# Binder variants against an HxlR-type protein

The target was an HTH hxlR-type domain-containing protein from Bacteroidota.

Target sequence: MGKSNFKSEPGIERQLALQDALDILRGKWKILILRSLYLYGTMRFKDLLEASKNITPKVLSNELQQLELNLLITRTVNNTKPITVSYELTNHAIETLPVIKALIEFGLKHRKKIKDN

Starting binder: SKEKAVELFEKAKEEMKDNAGEPLYKEFLEKAEKFVKDFYFDPENDKTDEENVAEILEMRRILHKIKIKDPSQKKAVEAGGELARYLIEDVFNN

Predicted complex (target, then binder):
């Protein structure tokens, strides 16, 4: 399929951008994984599994694969015995910082609203 | 809070004192001290949250380069990591 030839519609581009961000970051775990990597730096698969309580290894592996495909993390196979795999944020992942902060800020406001009612 | 950040910086400095002449430890302490002064004590500091996080991530890259050969170096790296973790969290809450 070719690219659209429409005249620029700023609202359409912004809607597609929102959809992309949601597709990249949605789900229970992706943002929590990113926050863990912000807080702790490079983490092995085992460390992420422990930090992400109640996640299964299969789900964690899939979430990490998606984050890697979207250029938010880098996966490194370490020359250790036994072999370990480590994950760390890319420079592109820094673009997620305002999003994570906004989610935290909204969550705090929401919790206060519920508690006060 | 700036008080806790200073406390953690001083803890890292104390844990690193036996290695403070080594280039990686010196670089970490210099960057950490400058960050704490700029972020908590400079009212004209205009760095964005992204710039602040990038600096903290660089401090972590320095820690990652340190090869740990004895328990004092392990404690030093752990103290530096605790400081960096606290600083990241304060940027998130800023």
């Amino acid at each position: 399929m070719g690219k659209s030839n429409f005249k620029s519609e700023p609202g359409i581009e912004r809607q597609l951008a929102l959809q992309d961000a949601l597709d990249i970051l949605r789900g229970k775990w992706k943002i929590l994984i990113l926050r863990s990597l912000y807080l702790y730096g490079t983490m092995r698969f085992k460390d992420l599994l422990e930090a992400s309580k109640n996640i299964t290894p299969k789900v964690l592996s899939n979430e990490l694969q998606q984050l890697e495909l979207n250029l938010l993390i880098t996966r490194t196979v370490n020359n250790t015995k036994p072999i370990t795999v480590s994950y760390e944020l890319t420079n592109h992942a820094i673009e997620t910082l305002p999003v994570i902060k906004a989610l935290i800020e909204f969550g705090l406001k929401h919790r206060k609203k519920i508690k006060d009612n | 809070s700036k008080e806790k950040a200073v406390e953690l910086f001083e803890k890292a400095k104390e844990e690193m004192k036996d290695n403070a002449g080594e280039p990686l430890y010196k670089e970490f302490l210099e960057k950490a001290e400058k960050f704490v002064k700029d972020f908590y004590f400079d009212p004209e500091n205009d760095k964005t949250d992204e710039e602040n996080v990038a600096e903290i991530l660089e401090m972590r890259r320095i820690l990652h380069k340190i090869k740990i050969k004895d328990p004092s170096q392990k404690k030093a790296v752990e103290a530096g990591g605790e400081l960096a973790r606290y600083l990241i969290e304060d940027v998130f809450n800023n």

Nothing here was measured; every structure and outcome is a computed prediction.

## 1. Phe92→Tyr

Binder Phe92, in helix 4, had no assignable contacts because the starting design could not be placed reliably on the target. The Phe92→Tyr variant was predicted to bind about equally well. Its placement remained uncertain, and the start stayed the incumbent.

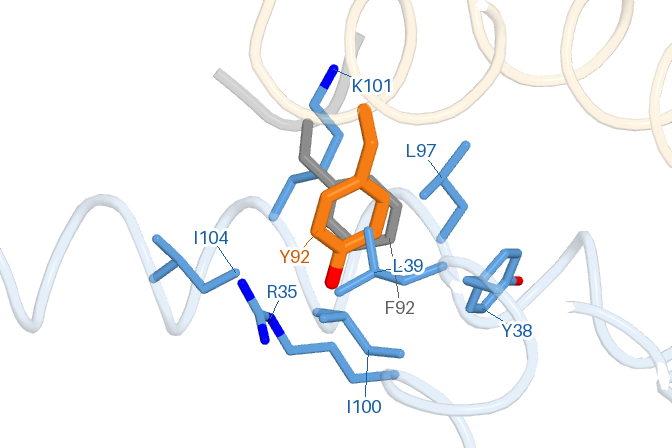
Phe92→Tyr, old side chain gray and new orange, with target residues in blue, including Arg35, Tyr38 and Leu39. In every panel, a dashed line is a polar contact in that particular model; the text goes by what most predictions agree on, which may be fewer bonds.

## 2. Ile88→Met

Binder Ile88, also in helix 4, likewise had no known partners. Against the incumbent, Ile88→Met won on predicted affinity and was kept. The binder now had a defined pose, with Met88 against target Tyr38 and Leu39. Flexible, unbranched methionine probably fitted this hydrophobic patch better than isoleucine.

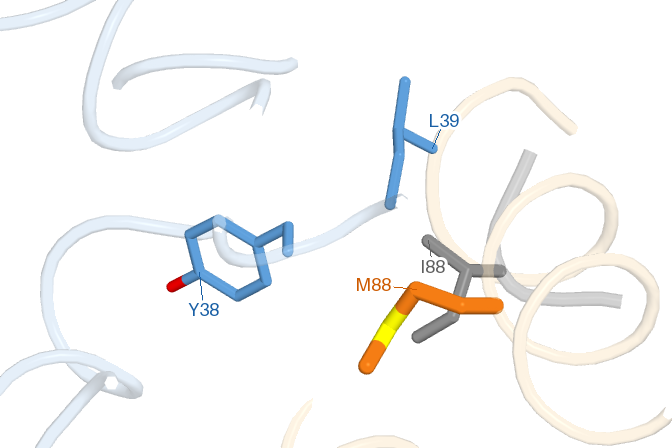
Ile88→Met with target Tyr38 and Leu39.

## 3. Arg60→His

Binder Arg60, in helix 3, hydrogen-bonded to the backbone of target Tyr38 and Leu39 and touched Gly41. Looked at Arg60→His; the predicted call was greatly enhanced binding, and the variant became the incumbent.

His60 bonded to the backbone of target Leu39 and Tyr40 and lay against both and Gly41. Binder Leu57 gained target Tyr38 and Leu89, and binder His64 gained target Thr42, while binder Phe92 lost target Ile104. Replacing the long, charged arginine may have let helix 3 settle closer.

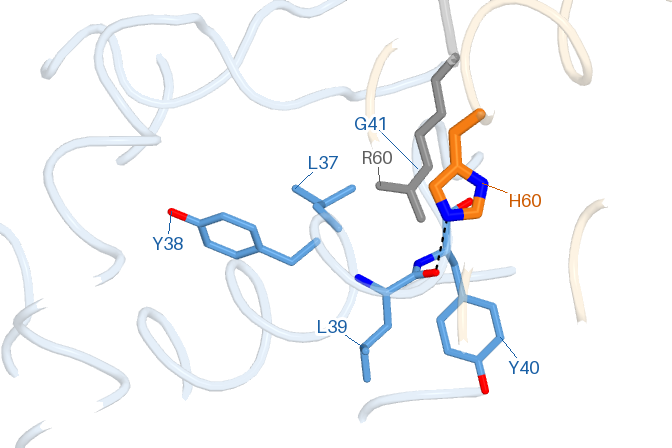
Arg60→His with target Leu37 through Gly41.

## 4. Leu57→Val

Binder Leu57, in helix 3, sat among target Tyr38, Leu89 and Ile94. The predicted call on Leu57→Val was worse. Valine only grazed target Leu89, and binder His60 lost its packing against target Leu39. A new hydrogen bond from binder Arg61 to the target's Leu89 backbone did not compensate. Valine was probably too short to fill the site.

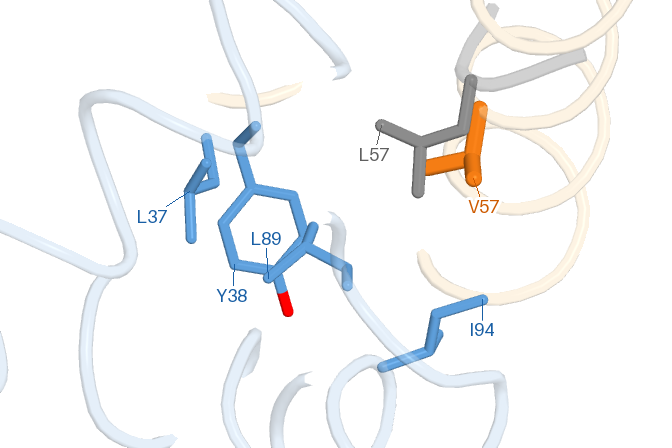
Leu57→Val with target Tyr38, Leu89 and Ile94.

## 5. Glu50→Val

Binder Glu50, in helix 3, rested on target Ile94. The Glu50→Val variant was predicted to bind far worse. Valine touched the same residue, so the contacts did not explain the drop. The lost charge or valine's weaker preference for helices may have mattered.

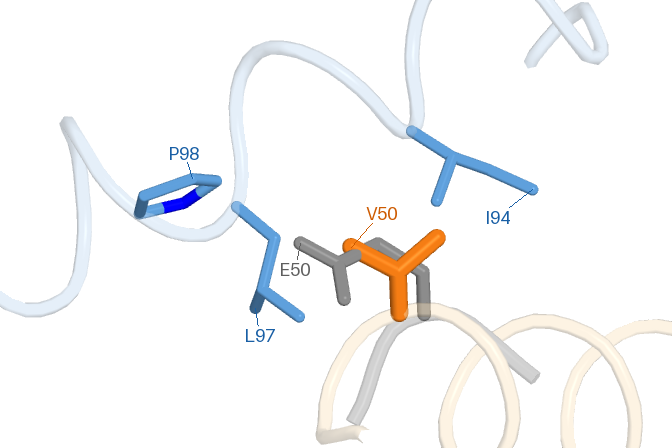
Glu50→Val with target Ile94, Leu97 and Pro98.

## 6. Arg85→Pro

Binder Arg85, in helix 4, lay against target Leu39 and Tyr40. Arg85→Pro tied with the incumbent on predicted affinity and was not kept. Proline retained both contacts. Binder His64 and Ile68 reached target Asn78, perhaps offsetting the packing lost by binder Leu57 on target Tyr38 and binder His60 on target Leu39.

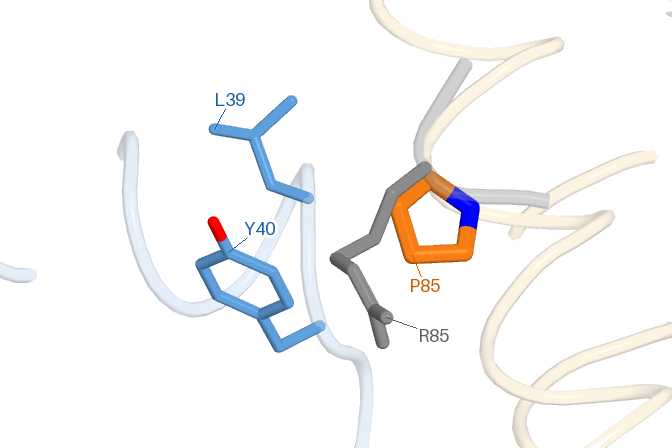
Arg85→Pro with target Leu39 and Tyr40.

## 7. Lys26→Arg, Val53→Ala, His64→Gln

Binder Lys26, in helix 2, had no lasting target contact; in helix 3, Val53 touched target Tyr38 and Leu97, and His64 touched target Thr42. Looked at the three changes together; they were predicted to enhance binding, and all were carried forward.

Arg26 still had no steady partner, Ala53 kept only target Tyr38, and Gln64 kept target Thr42. Binder Glu50 gained target Pro98. The smaller alanine might have eased the helix's approach, but no change could be credited alone.

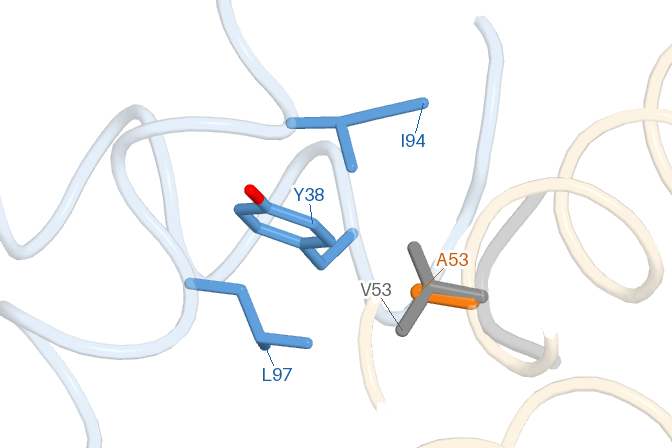
Val53→Ala with target Tyr38, Ile94 and Leu97.

## 8. Val36→Ile

Binder Val36, in helix 2, lay away from the target. The predicted call on Val36→Ile was no difference, and the incumbent stood. Isoleucine also stayed outside the interface, which probably explained the tie. A salt bridge appeared between binder Glu89 and target Arg35 without evident benefit.

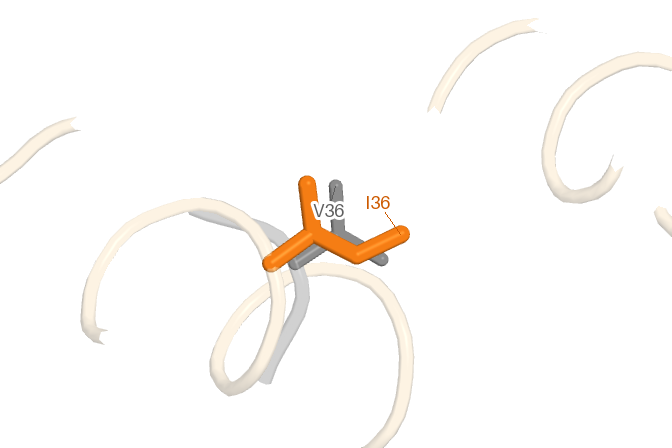
Val36→Ile, with no target residue near enough to draw.

## 9. Glu50→Trp, Glu89→Val, Phe92→Trp

Binder Glu50 touched target Ile94 and Pro98. In binder helix 4, Glu89 grazed target Leu39, while Phe92 nestled among target Arg35, Tyr38, Leu39, Leu97 and Ile100. The combined variant was predicted to bind worse.

Trp50 touched target Asn91 and Ile94 and hydrogen-bonded to Glu95, Val89 remained marginal, and Trp92 traded target Leu97 for Ile104. Binder Arg61 gained polar contacts, but binder Val91 lost its backbone hydrogen bond to target Lys101. The bulky tryptophans may have shifted the fit, though neither was tested alone.

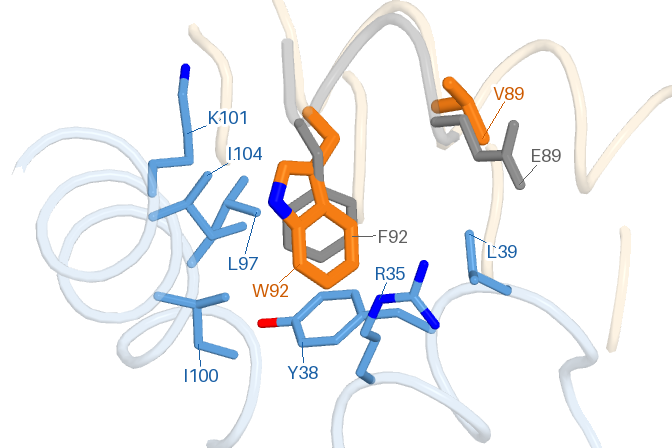
Phe92→Trp and Glu89→Val with target residues including Leu39, Leu97 and Ile104.

## 10. Met88→Gln, Glu89→Lys, Asn94→Tyr

Binder Met88 covered target Tyr38 and Leu39, binder Glu89 skimmed that leucine, and the binder's terminal Asn94 made a backbone hydrogen bond with target Lys101. Against the incumbent, this variant lost heavily on predicted affinity.

All three positions kept their contacts, although binder His60 lost its packing against target Leu39. Polar glutamine on a hydrophobic patch, or the charge reversal near target Arg35, could have been responsible.

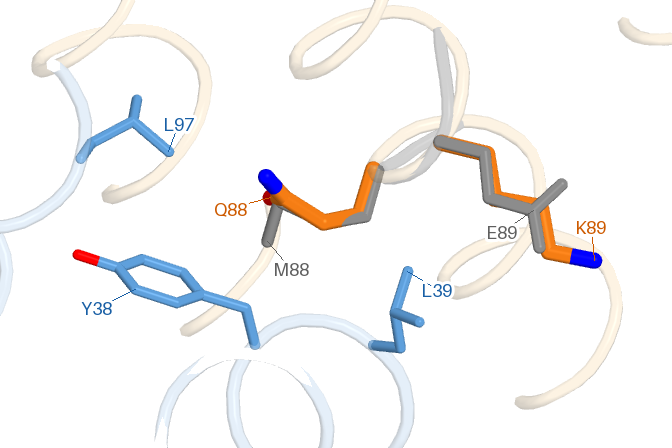
Met88→Gln and Glu89→Lys with target Tyr38, Leu39 and Leu97.

## 11. His60→Leu

Binder His60 lay along target Leu39, Tyr40 and Gly41, hydrogen-bonding to the Leu39 backbone. Looked at His60→Leu; the prediction was essentially unchanged binding, so histidine stayed.

Leucine kept target Tyr40 and Gly41 but could not form the side-chain hydrogen bond. Binder Arg61 and Glu89 gained salt bridges to target Glu88 and Arg35, respectively, while binder Leu57 lost target Ile94. The tie suggested that histidine's earlier advantage owed more to removing arginine than to hydrogen bonding.

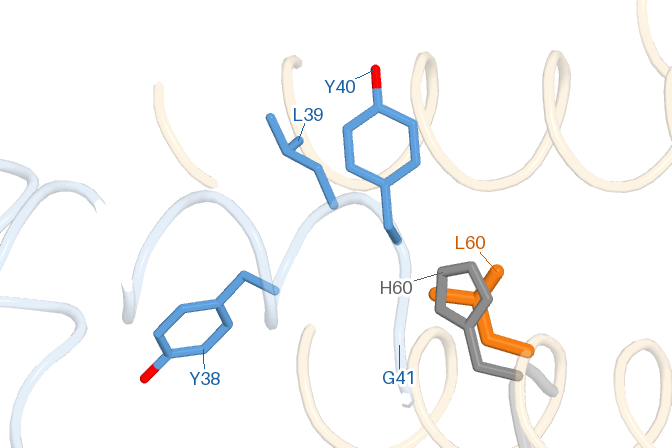
His60→Leu with target Tyr38 through Gly41.

## 12. Ala53→Ser

Binder Ala53 touched target Tyr38. The predicted call on Ala53→Ser was no difference, and alanine was retained. Serine held the same contact, probably because it is similarly small. Binder Ile68 gained target Asn78 and Thr80, while binder Leu57 lost target Ile94.

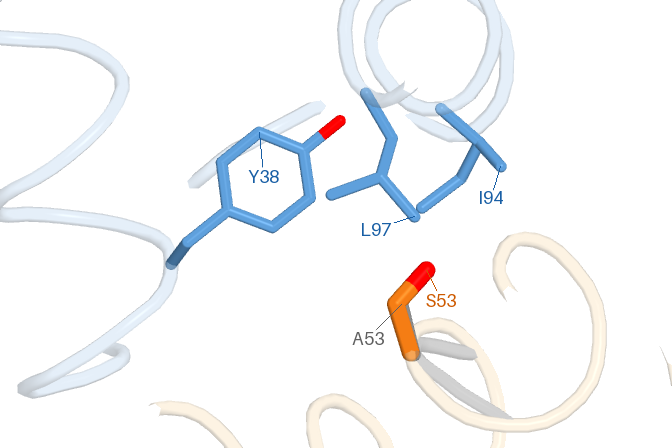
Ala53→Ser with target Tyr38, Ile94 and Leu97.

## 13. Gln64→Ser

Binder Gln64 leaned on target Thr42. The Gln64→Ser variant was expected to bind about equally well and was not adopted. Serine scarcely reached the threonine, suggesting that this contact contributed little.

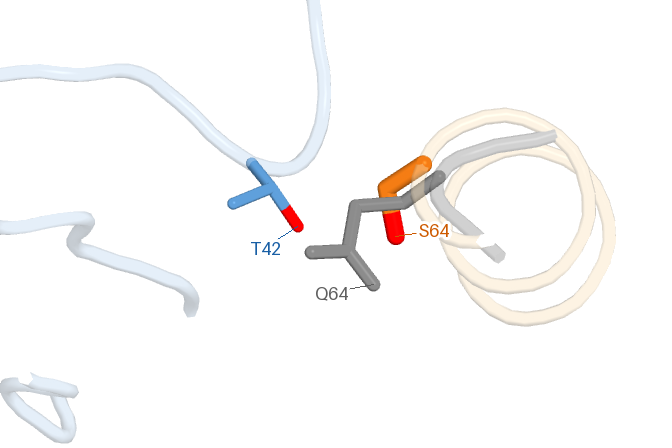
Gln64→Ser with target Thr42.

## 14. Gln64→Met, Arg85→Ser, Phe92→Val

Binder Gln64 touched target Thr42, Arg85 met target Leu39 and Tyr40, and Phe92 spanned the target helices bearing Tyr38 and Leu97. Against the incumbent, the variant lost by a wide margin on predicted affinity.

Met64 kept its contact, and Ser85 touched target Tyr40 and hydrogen-bonded to the Leu39 backbone. Val92 merely brushed target Arg35, Leu97, Lys101 and Ile104. Losing the aromatic ring's packing was the likeliest cause, though it was not isolated.

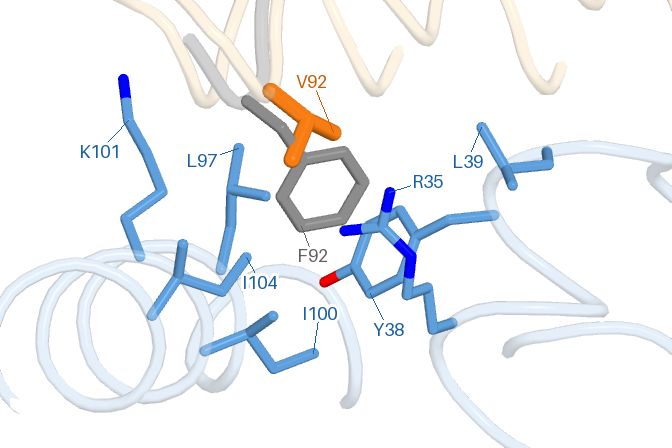
Phe92→Val with target residues including Arg35, Tyr38, Leu97 and Ile100.

## 15. Arg85→Gln

Binder Arg85 still rested against target Leu39 and Tyr40. Looked at Arg85→Gln; it was predicted to do little to binding, and arginine stayed. Glutamine lost the leucine but touched and hydrogen-bonded to the tyrosine. Like proline, it pointed to a tolerant position.

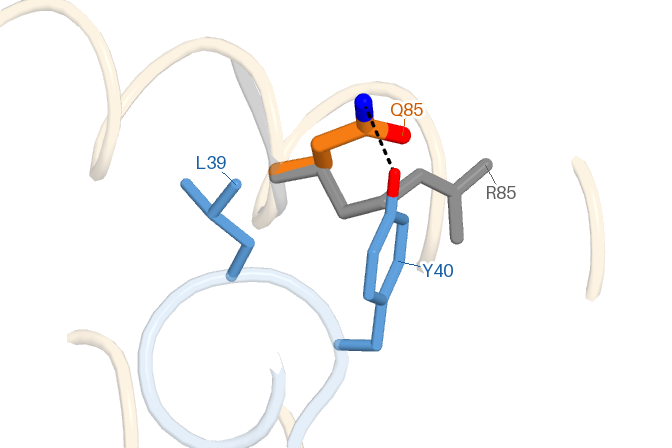
Arg85→Gln with target Leu39 and Tyr40.

## 16. Glu50→Ile, Leu57→Val, His60→Ile

Along binder helix 3, Glu50 met target Ile94 and Pro98; Leu57 met target Tyr38, Leu89 and Ile94; and His60 met target Leu39 through Gly41. The predicted call on the combination was far worse.

Ile50 added target Glu95, but Val57 and Ile60 made only glancing contacts. New contacts from binder Ala53 and Arg61 did not rescue the variant. Three β-branched residues probably fitted this helix face poorly, consistent with the separate valine losses at 50 and 57.

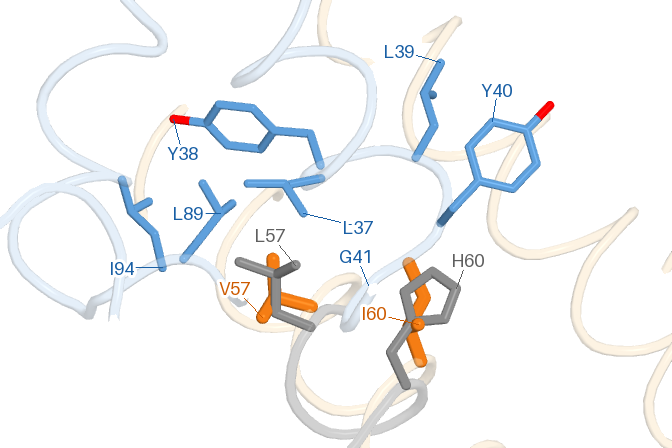
His60→Ile and Leu57→Val with target residues including Tyr38, Tyr40 and Leu89.

## 17. Leu57→Phe

Binder Leu57 filled the space by target Tyr38, Leu89 and Ile94. The Leu57→Phe variant was predicted to bind far worse. The ring touched the same residues and binder Glu89 gained a salt bridge to target Arg35, but binder His60 lost its packing against target Leu39. With smaller valine also disfavored, the site seemed to select for leucine's size and shape.

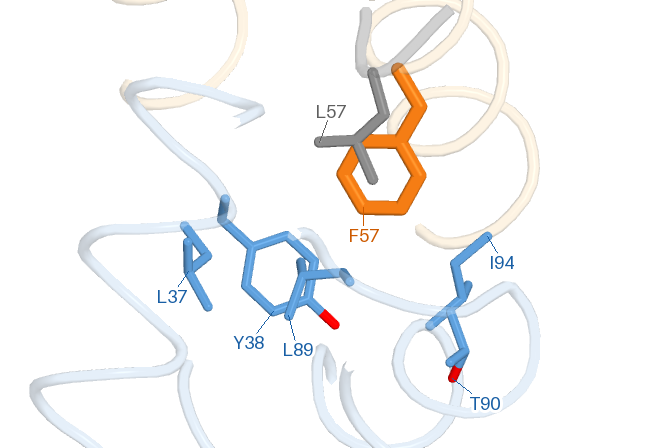
Leu57→Phe with target Tyr38, Leu89 and Ile94.

## 18. Ala53→Val, Arg85→Met, Glu89→Tyr

Binder Ala53 touched target Tyr38, Arg85 touched target Leu39 and Tyr40, and Glu89 just reached target Leu39. Against the incumbent, the variant lost heavily on predicted affinity. It could no longer be placed reliably, leaving no contacts to explain the loss. Earlier incumbents had held a pose with Val53, so that reversion alone seemed an unlikely cause.

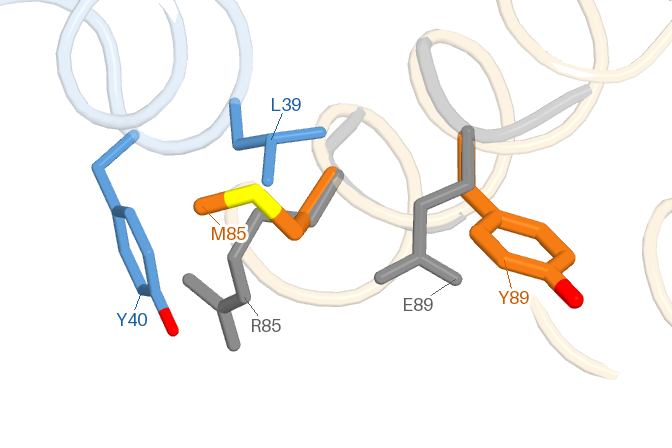
Arg85→Met and Glu89→Tyr, laid onto the earlier design's pose, with target Leu39 and Tyr40.

## What the target wants from a binder

The best design was variant 7, carrying Lys26→Arg, Val53→Ala, Arg60→His, His64→Gln and Ile88→Met. It had a confidently modelled interface and was predicted to bind far better than the start.

Final binder: SKEKAVELFEKAKEEMKDNAGEPLYREFLEKAEKFVKDFYFDPENDKTDEENAAEILEMHRILQKIKIKDPSQKKAVEAGGELARYLMEDVFNN

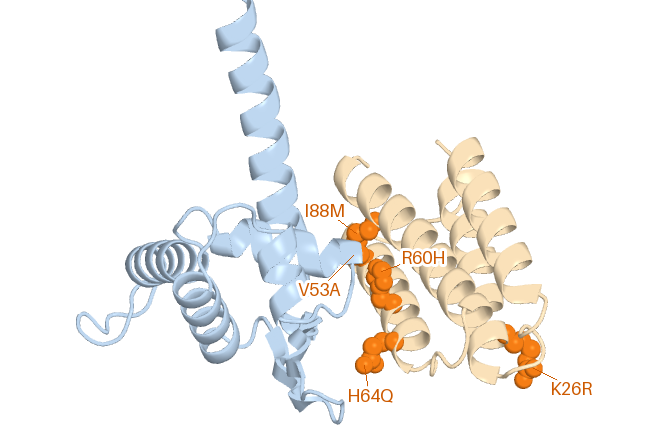
The final complex, target pale blue and binder pale orange, with side chains that differ from the start as orange spheres.

The predictions favored close hydrophobic packing from binder helices 3 and 4 around target Tyr38 and Leu39. On the binder, that meant leucine at 57, methionine at 88, histidine or leucine rather than arginine at 60, and retaining glutamate at 50. Phenylalanine at 92 and a small residue at 53 also appeared preferred, on evidence from combined changes. Target Lys101 was held by a salt bridge from binder Asp49, which was never varied, and by backbone hydrogen bonds with binder Val91 and Asn94.

Binder positions 64 and 85 tolerated substitution. The predictions disfavored valine or phenylalanine at 57 and valine at 50, and less certainly a polar residue at 88, a small one at 92, or replacing Glu89. Extra polar contacts elsewhere did not make up for a poor fit at the core.